The target is a bacterial acyl carrier protein.

Target sequence: MDAQTLHDKLTGVFRAVFGSDTLTVTDATTAADVEGWDSLAQINLVVGAEEAFAVRFAVAEIRALKDVGGFKALIATKIQAAGR

Starting binder sequence: MEELEEAEEEAARFLRKLAKKAGLDPEEEAFVFAYIYYFFNGGDPESIPSLKGMPGYEDLKRAFDNFADKDPDLFYKVMLEILRALLELKRKLQ

A model of the two together, with the target as the first chain:
């Protein structure tokens, strides 16, 4: 999966979780940059990404996430490990 | 309606088993149960519904923020298991 396709799919996950058709994110985007990115939203984003990309994350990996760029890198790693 | 109620009941049974295994206190279990209710009654798109703006959402948000602050490992362990199960149940509703 190329980087732009991954970014676009992840943006769709963000839009669904936050109820926004216009929300955009960049690699530098953090929880502080997005209104409503609380603990519950974090779970929804993670599991939403698991569903969108057909991957699974460990608790330690989730707790290490700092920004969208790190999330994209983790997703890409999981996709490659699954042989996709 | 009947399939939705059955899925919610199955999720509640799963939560009770998970709460016992994971050692959730009664308040934590109640917050997760409230989340299950909102998940199935949110009326939103197919994957994970947006809960923002639902009645009681702000109280639920605060409760989960406190839970995550108190015991983040337990929070992630429980909530990942619950939400993964809820999504599987929701897909069966078709």
């Amino acid at each position: 999966m190329d980087a732009q396709t991954l970014h676009d799919k992840l943006t769709g996950v963000f839009r669904a979780v936050f109820g926004s058709d216009t929300l955009t994110v960049t690699d530098a985007t953090t929880a502080a940059d997005v209104e409503g990115w609380d603990s519950l939203a974090q779970i929804n984003l993670v599991v939403g990404a698991e569903e969108a990309f057909a991957v699974r994350f460990a608790v330690a990996e989730i707790r290490a996430l700092k920004d969208v760029g790190g999330f994209k890198a983790l997703i890409a790693t999981k996709i490659q490990a699954a042989g996709r | 309606m009947e399939e939705l109620e059955e899925a919610e009941e199955e999720a509640a049974r799963f939560l009770r088993k998970l709460a016992k295994k994971a050692g959730l206190d009664p308040e934590e279990e109640a917050f997760v149960f409230a989340y299950i209710y909102y998940f199935f009654n949110g009326g939103d798109p197919e994957s994970i519904p947006s809960l923002k703006g639902m009645p009681g959402y702000e109280d639920l948000k605060r409760a989960f923020d406190n839970f995550a602050d108190k015991d983040p490992d337990l929070f992630y362990k429980v909530m990942l298991e619950i939400l993964r199960a809820l999504l599987e149940l929701k897909r069966k509703l078709q």

Every structure and outcome below came from a prediction model, and none was measured in a binding experiment.

The first step combined S50K and R91K. Binder Ser50 had grazed the target from Ala16 to Gly19, and Arg91 had formed a salt bridge with target Glu51. The result was a predicted loss. Lys91 kept the bridge, but Lys50 found no stable partner and binder Ile48 left target Val47, so preserving the charge pair was apparently not enough.

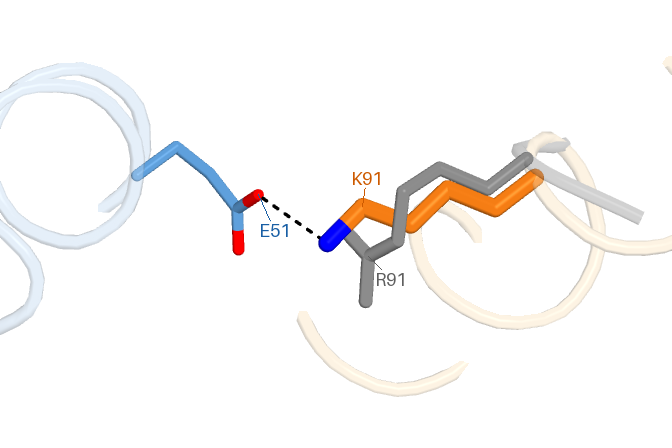
R91K beside target Glu51, with the old side chain in gray, the new one in orange and target residues in blue. The close-ups each come from a single predicted structure, whose polar contacts are dashed; the text counts only contacts that most of the models share.

Next came P72H and F75L. Pro72 had rested against target Arg63, and Phe75 against target Ser39 and Ile43. The predicted effect was strongly negative. The model could no longer place the binder reliably, leaving no contacts to explain the loss or divide the blame.

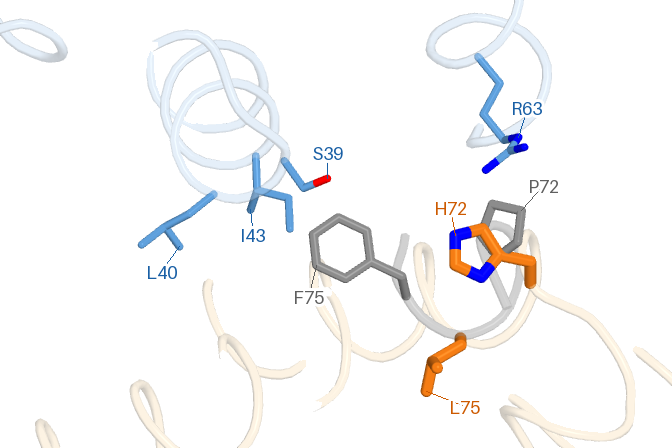
F75L and P72H with target Ser39, Leu40, Ile43 and Arg63.

L80K was then paired with R91K. Leu80 had sat against target Val46 and Ile62, while Arg91 bridged to target Glu51. This design came out far behind in the prediction, with no dependable binding arrangement. Burying a lysine among hydrophobic side chains is costly, which makes L80K the likelier cause.

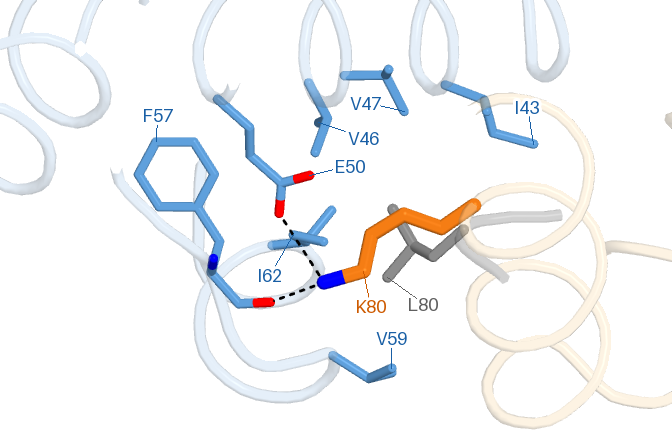
L80K among target Ile43, Val46, Val47 and Ile62.

N41R and E46L changed two binder residues that had no lasting contact with the target. The pair gave a predicted gain and became the template. Arg41 stayed out of the interface, but Leu46 lay against target Asn44 and Val47 and hydrogen-bonded to Asn44 through its backbone. The pose shifted too: binder Tyr35 let go of target Leu40 and Asn44, while binder Ile48 moved onto target Val17 and Ala41, making a backbone-to-backbone hydrogen bond with Val17. Leucine probably suited this partly nonpolar surface better than glutamate, though neither substitution was tested alone.

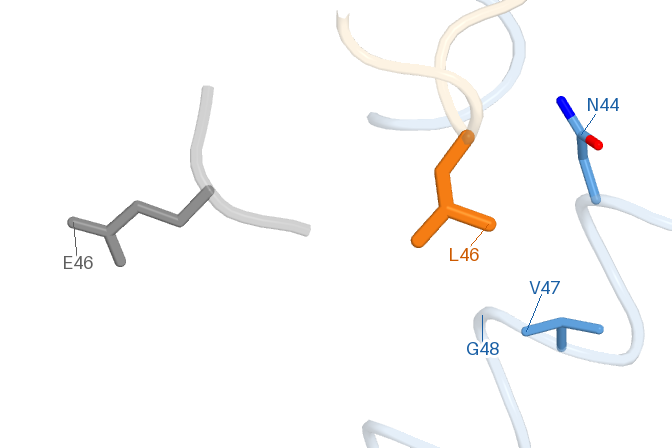
E46L near target Asn44, Val47 and Gly48, with the old binder superimposed on the new pose.

On that template, L46T altered the new leucine, and R84W replaced an arginine that had a salt bridge to target Glu50, lay along target Arg56 despite their like charges, and hydrogen-bonded to the target's Phe57 backbone. The variant was expected to be a weaker binder. Thr46 only brushed the target. Trp84 spread over target Val47, Glu50, Glu51 and Arg56 and hydrogen-bonded to Glu50, which apparently did not make up for the contacts lost at the two positions.

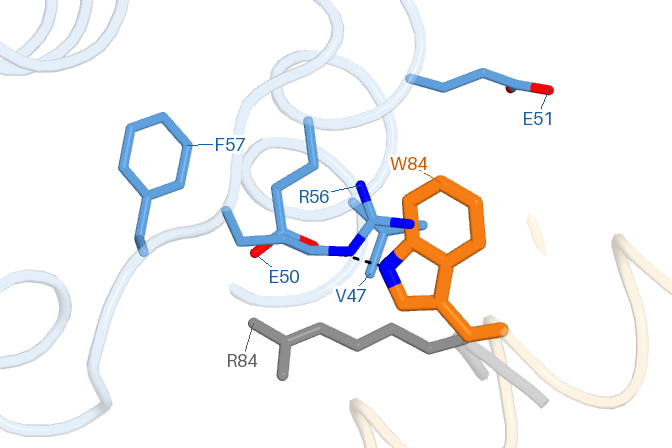
R84W with target Val47, Glu50, Glu51, Arg56 and Phe57.

The following step made I48W and F64I, where Ile48 had touched target Val17 and Ala41 and Phe64 had covered target Leu40. By the model, binding became less likely. Ile64 still reached Leu40. Trp48 kept the backbone bond to Val17 but lost the side-chain packing, and binder Leu46 came away from target Asn44, suggesting that tryptophan was too bulky for the spot.

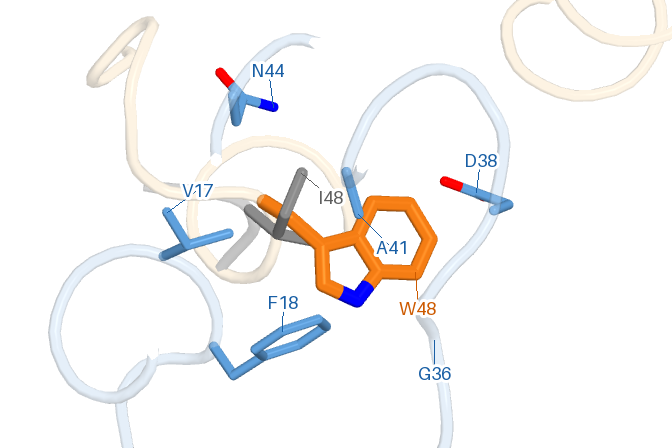
I48W near target Val17, Phe18, Ala41 and Asn44.

S47N and L83K followed. Ser47 had skimmed target Ala16, Val17 and Asn44, and Leu83 had leaned on target Val47. The predicted loss was large. Asn47 remained marginal, while Lys83 lay across target Ile43 and Val47 and hydrogen-bonded to Asn44. Meanwhile, binder Leu46 lost its packing against Asn44 and Ile48 lost its hold on Val17. A charge on this hydrophobic patch may have unsettled the neighboring contacts.

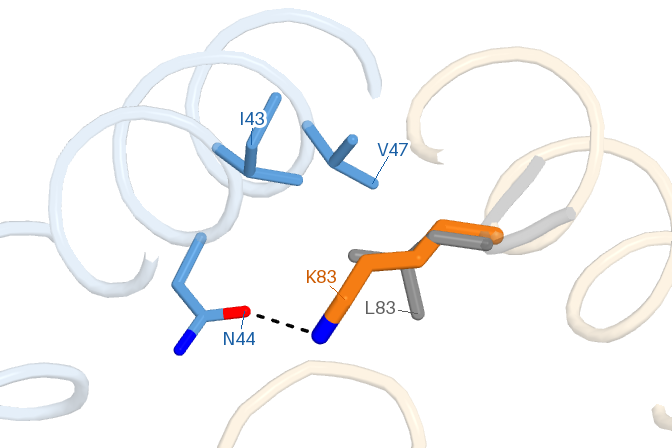
L83K with target Ile43, Asn44 and Val47.

P49I replaced a proline lying against target Phe18 and Gly19, and R84F replaced the arginine linked to target Glu50, Arg56 and Phe57. Together they fell far behind in the prediction. Ile49 retained only Gly19, and Phe84 hardly reached target Glu51 and Arg56. Phenylalanine cannot donate a side-chain hydrogen bond to Glu50, and losing proline may also have changed the start of the binder's third helix.

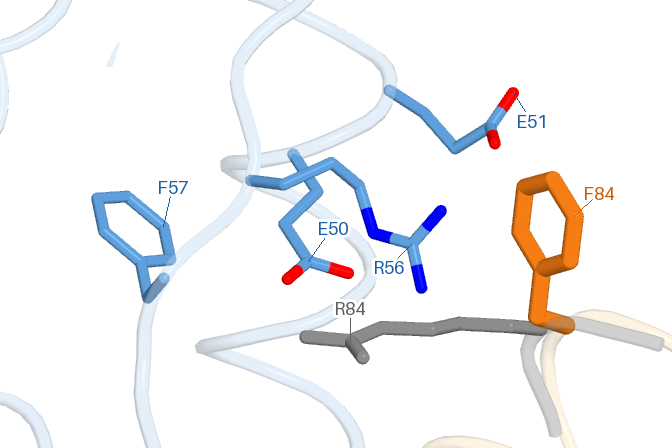
R84F near target Glu50, Glu51, Arg56 and Phe57.

Then came K77T and L83N, at a lysine that just reached target Val59 and the leucine on target Val47. The predicted effect was negative. Thr77 and Asn83 kept the same partners, so the contacts do not explain it, although a polar amide plausibly covers valine less favorably than leucine does.

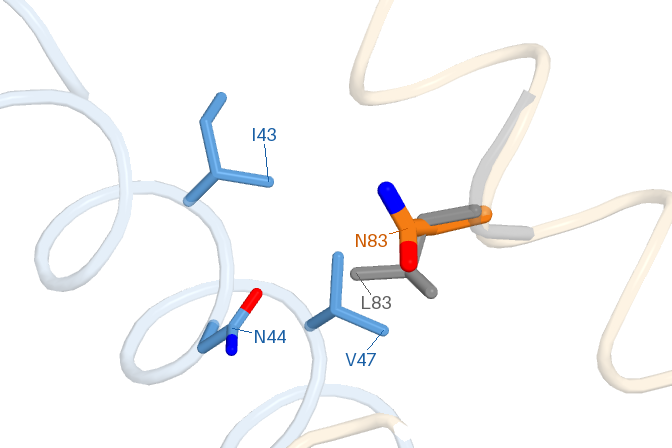
L83N beside target Ile43, Asn44 and Val47.

F75I and R91H changed the ring against target Ser39 and Ile43 and the arginine paired with target Glu51. The prediction was essentially unchanged, and the template stayed. Ile75 made no lasting contact and His91 only grazed Glu51, but binder Phe64 picked up Ser39 and Ile43, perhaps compensating. Neither original contact seemed indispensable.

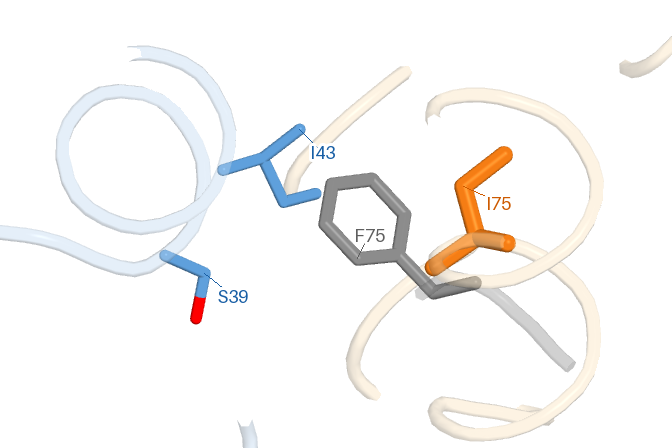
F75I with target Ser39 and Ile43.

L83Q and R91A revisited the leucine on target Val47 and the arginine bridging to target Glu51. This design was less likely to bind, by the model. Gln83 stayed on Val47 and added a hydrogen bond to target Asn44, while Ala91 lost touch with the target. Since the previous step had tolerated losing that bridge, the polar residue at 83 is the stronger suspect.

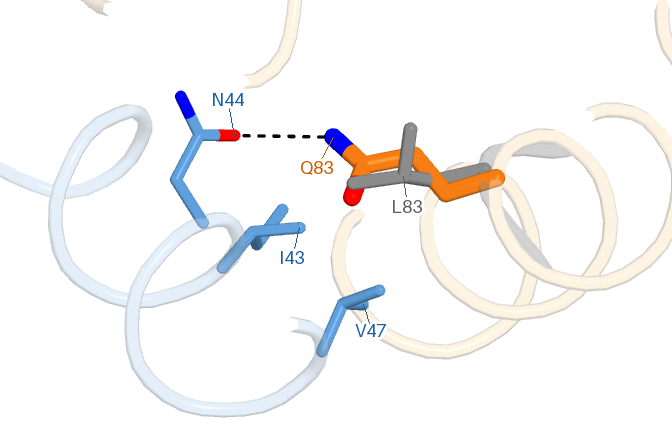
L83Q next to target Ile43, Asn44 and Val47.

L80V and L83R replaced both the leucine touching target Ile43 and Ile62 and the one touching target Val47. A much weaker binder was expected. The shorter Val80 scarcely reached its partners, and Arg83 stretched over Ile43 and Val47 to hydrogen-bond with target Asn44. Thinning the hydrophobic packing while adding a charge to it probably accounted for the drop.

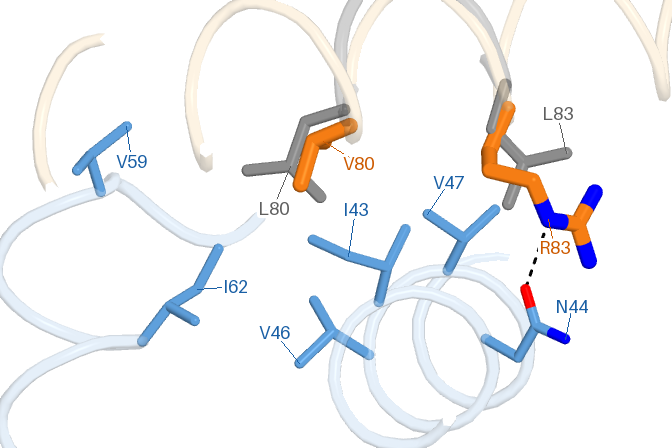
L80V and L83R facing target Ile43, Asn44, Val46, Val47 and Ile62.

The next pair was P45L and R84Q. Pro45 had lightly touched target Asn44, and Arg84 had engaged target Glu50, Arg56 and Phe57. The variant came out level in the prediction and was not kept. Leu45 made a backbone hydrogen bond to Asn44, and Gln84 hydrogen-bonded to Glu50. A flexible polar side chain may be enough at 84, unless the new bond from Leu45 masked a cost.

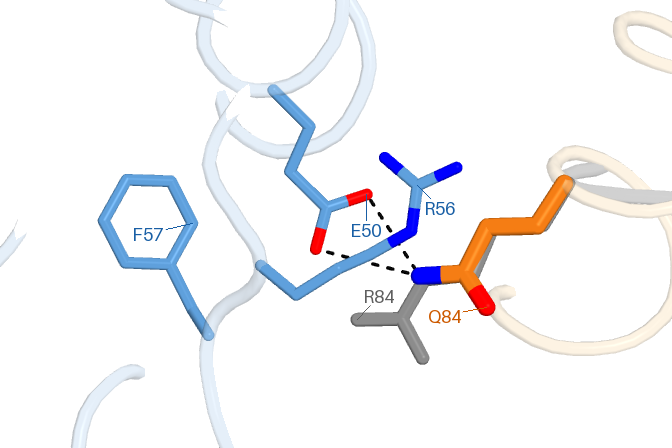
R84Q with target Glu50, Arg56 and Phe57.

S47N returned with P72H, changing the serine near target Ala16, Val17 and Asn44 and the proline on target Arg63. The outcome was a predicted loss. Asn47 gained a hydrogen bond to the Ala16 backbone, but His72 kept only a faint contact with Arg63. Both designs carrying His72 fared poorly, so proline's compact ring may fit better there, although Asn47 also appeared only in losses.

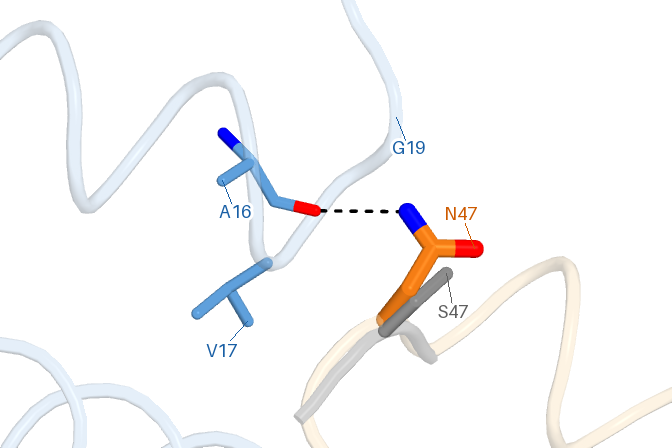
S47N near target Ala16, Val17 and Gly19.

K61E and K77L removed two binder lysines, the first salt-bridged to target Asp38 and the second at the edge of target Val59. The design came out behind in the prediction. Leu77 remained peripheral, while Glu61 put a negative charge beside Asp38. Turning attraction into repulsion was the likely cause, especially with binder Asp65 already nearby.

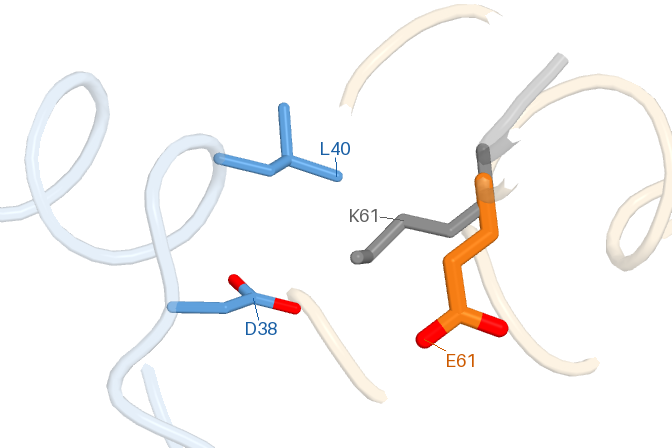
K61E with target Asp38 and Leu40.

G42S and F64M changed a loop glycine with no stable target contact and the phenylalanine on target Leu40. The predicted effect was positive, and this became the template. Ser42 stayed clear of the target, Met64 kept the Leu40 contact, and binder Leu46 lost its contact with target Val47. These contacts do not explain the gain. Flexible methionine might fit Leu40 better, or serine might steady the loop.

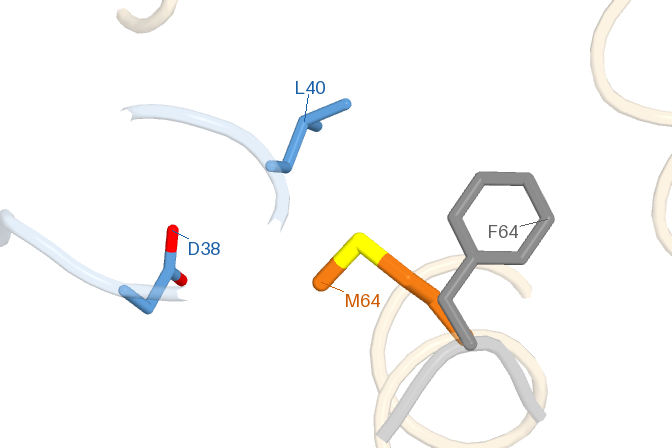
F64M beside target Asp38 and Leu40.

P49E and L83K were made on that template, replacing the proline against target Phe18 and Gly19 and the leucine against target Val47. The model expected weaker binding. Glu49 only skimmed its partners, and Lys83 again lay on target Ile43 and Val47 with a hydrogen bond to Asn44. Although some packing was gained nearby, binder Leu46 lost its packing against Asn44 and binder Leu87 left target Glu51. Both new charges probably sat poorly on largely nonpolar surfaces.

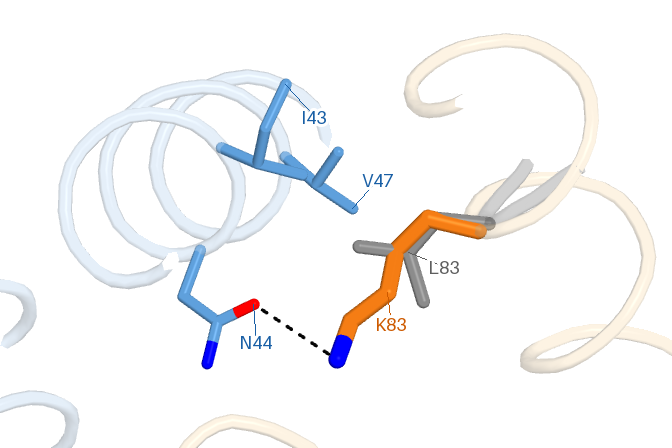
L83K against target Ile43, Asn44 and Val47.

The best design overall was therefore the one carrying N41R, G42S, E46L and F64M. It came out ahead of the start in the prediction, with a confidently modelled interface.

Final binder sequence: MEELEEAEEEAARFLRKLAKKAGLDPEEEAFVFAYIYYFFRSGDPLSIPSLKGMPGYEDLKRAMDNFADKDPDLFYKVMLEILRALLELKRKLQ

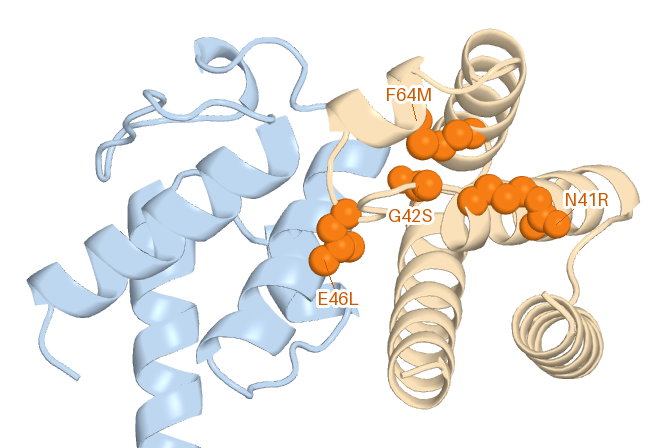
The final complex, with the target in pale blue, the binder in pale orange and side chains that differ from the start as orange spheres.

Because substitutions came in pairs, the lessons for single positions are inferences. The predictions favored a hydrophobic center, with binder Met79, Leu80 and Leu83 covering target Ile43, Val47 and Ile62. Next to it, binder Tyr76, which was never varied, spanned target Gln42, Ile43, Val59, Ile62 and Arg63. They also favored Leu46 on target Asn44, Ile48 on target Val17, Leu40 and Ala41, Pro49 on target Phe18 and Gly19, Met64 on target Leu40, and Pro72 on target Arg63.

Around the rim, the predictions favored a positive charge at binder position 61 for target Asp38, and arginine or glutamine at 84 for target Glu50. Binder Asp73 paired with target Arg63 but was not tested, while Phe75 and Arg91 looked more negotiable.

The clearest thing to avoid was a polar or charged residue at binder position 83, since every such design was a predicted loss, even when it gained a hydrogen bond to target Asn44. The predictions also disfavored designs with a shorter or charged side chain at 80, an aromatic ring at 48 or 84, an acid at 61, or a replacement for Pro49 or Pro72.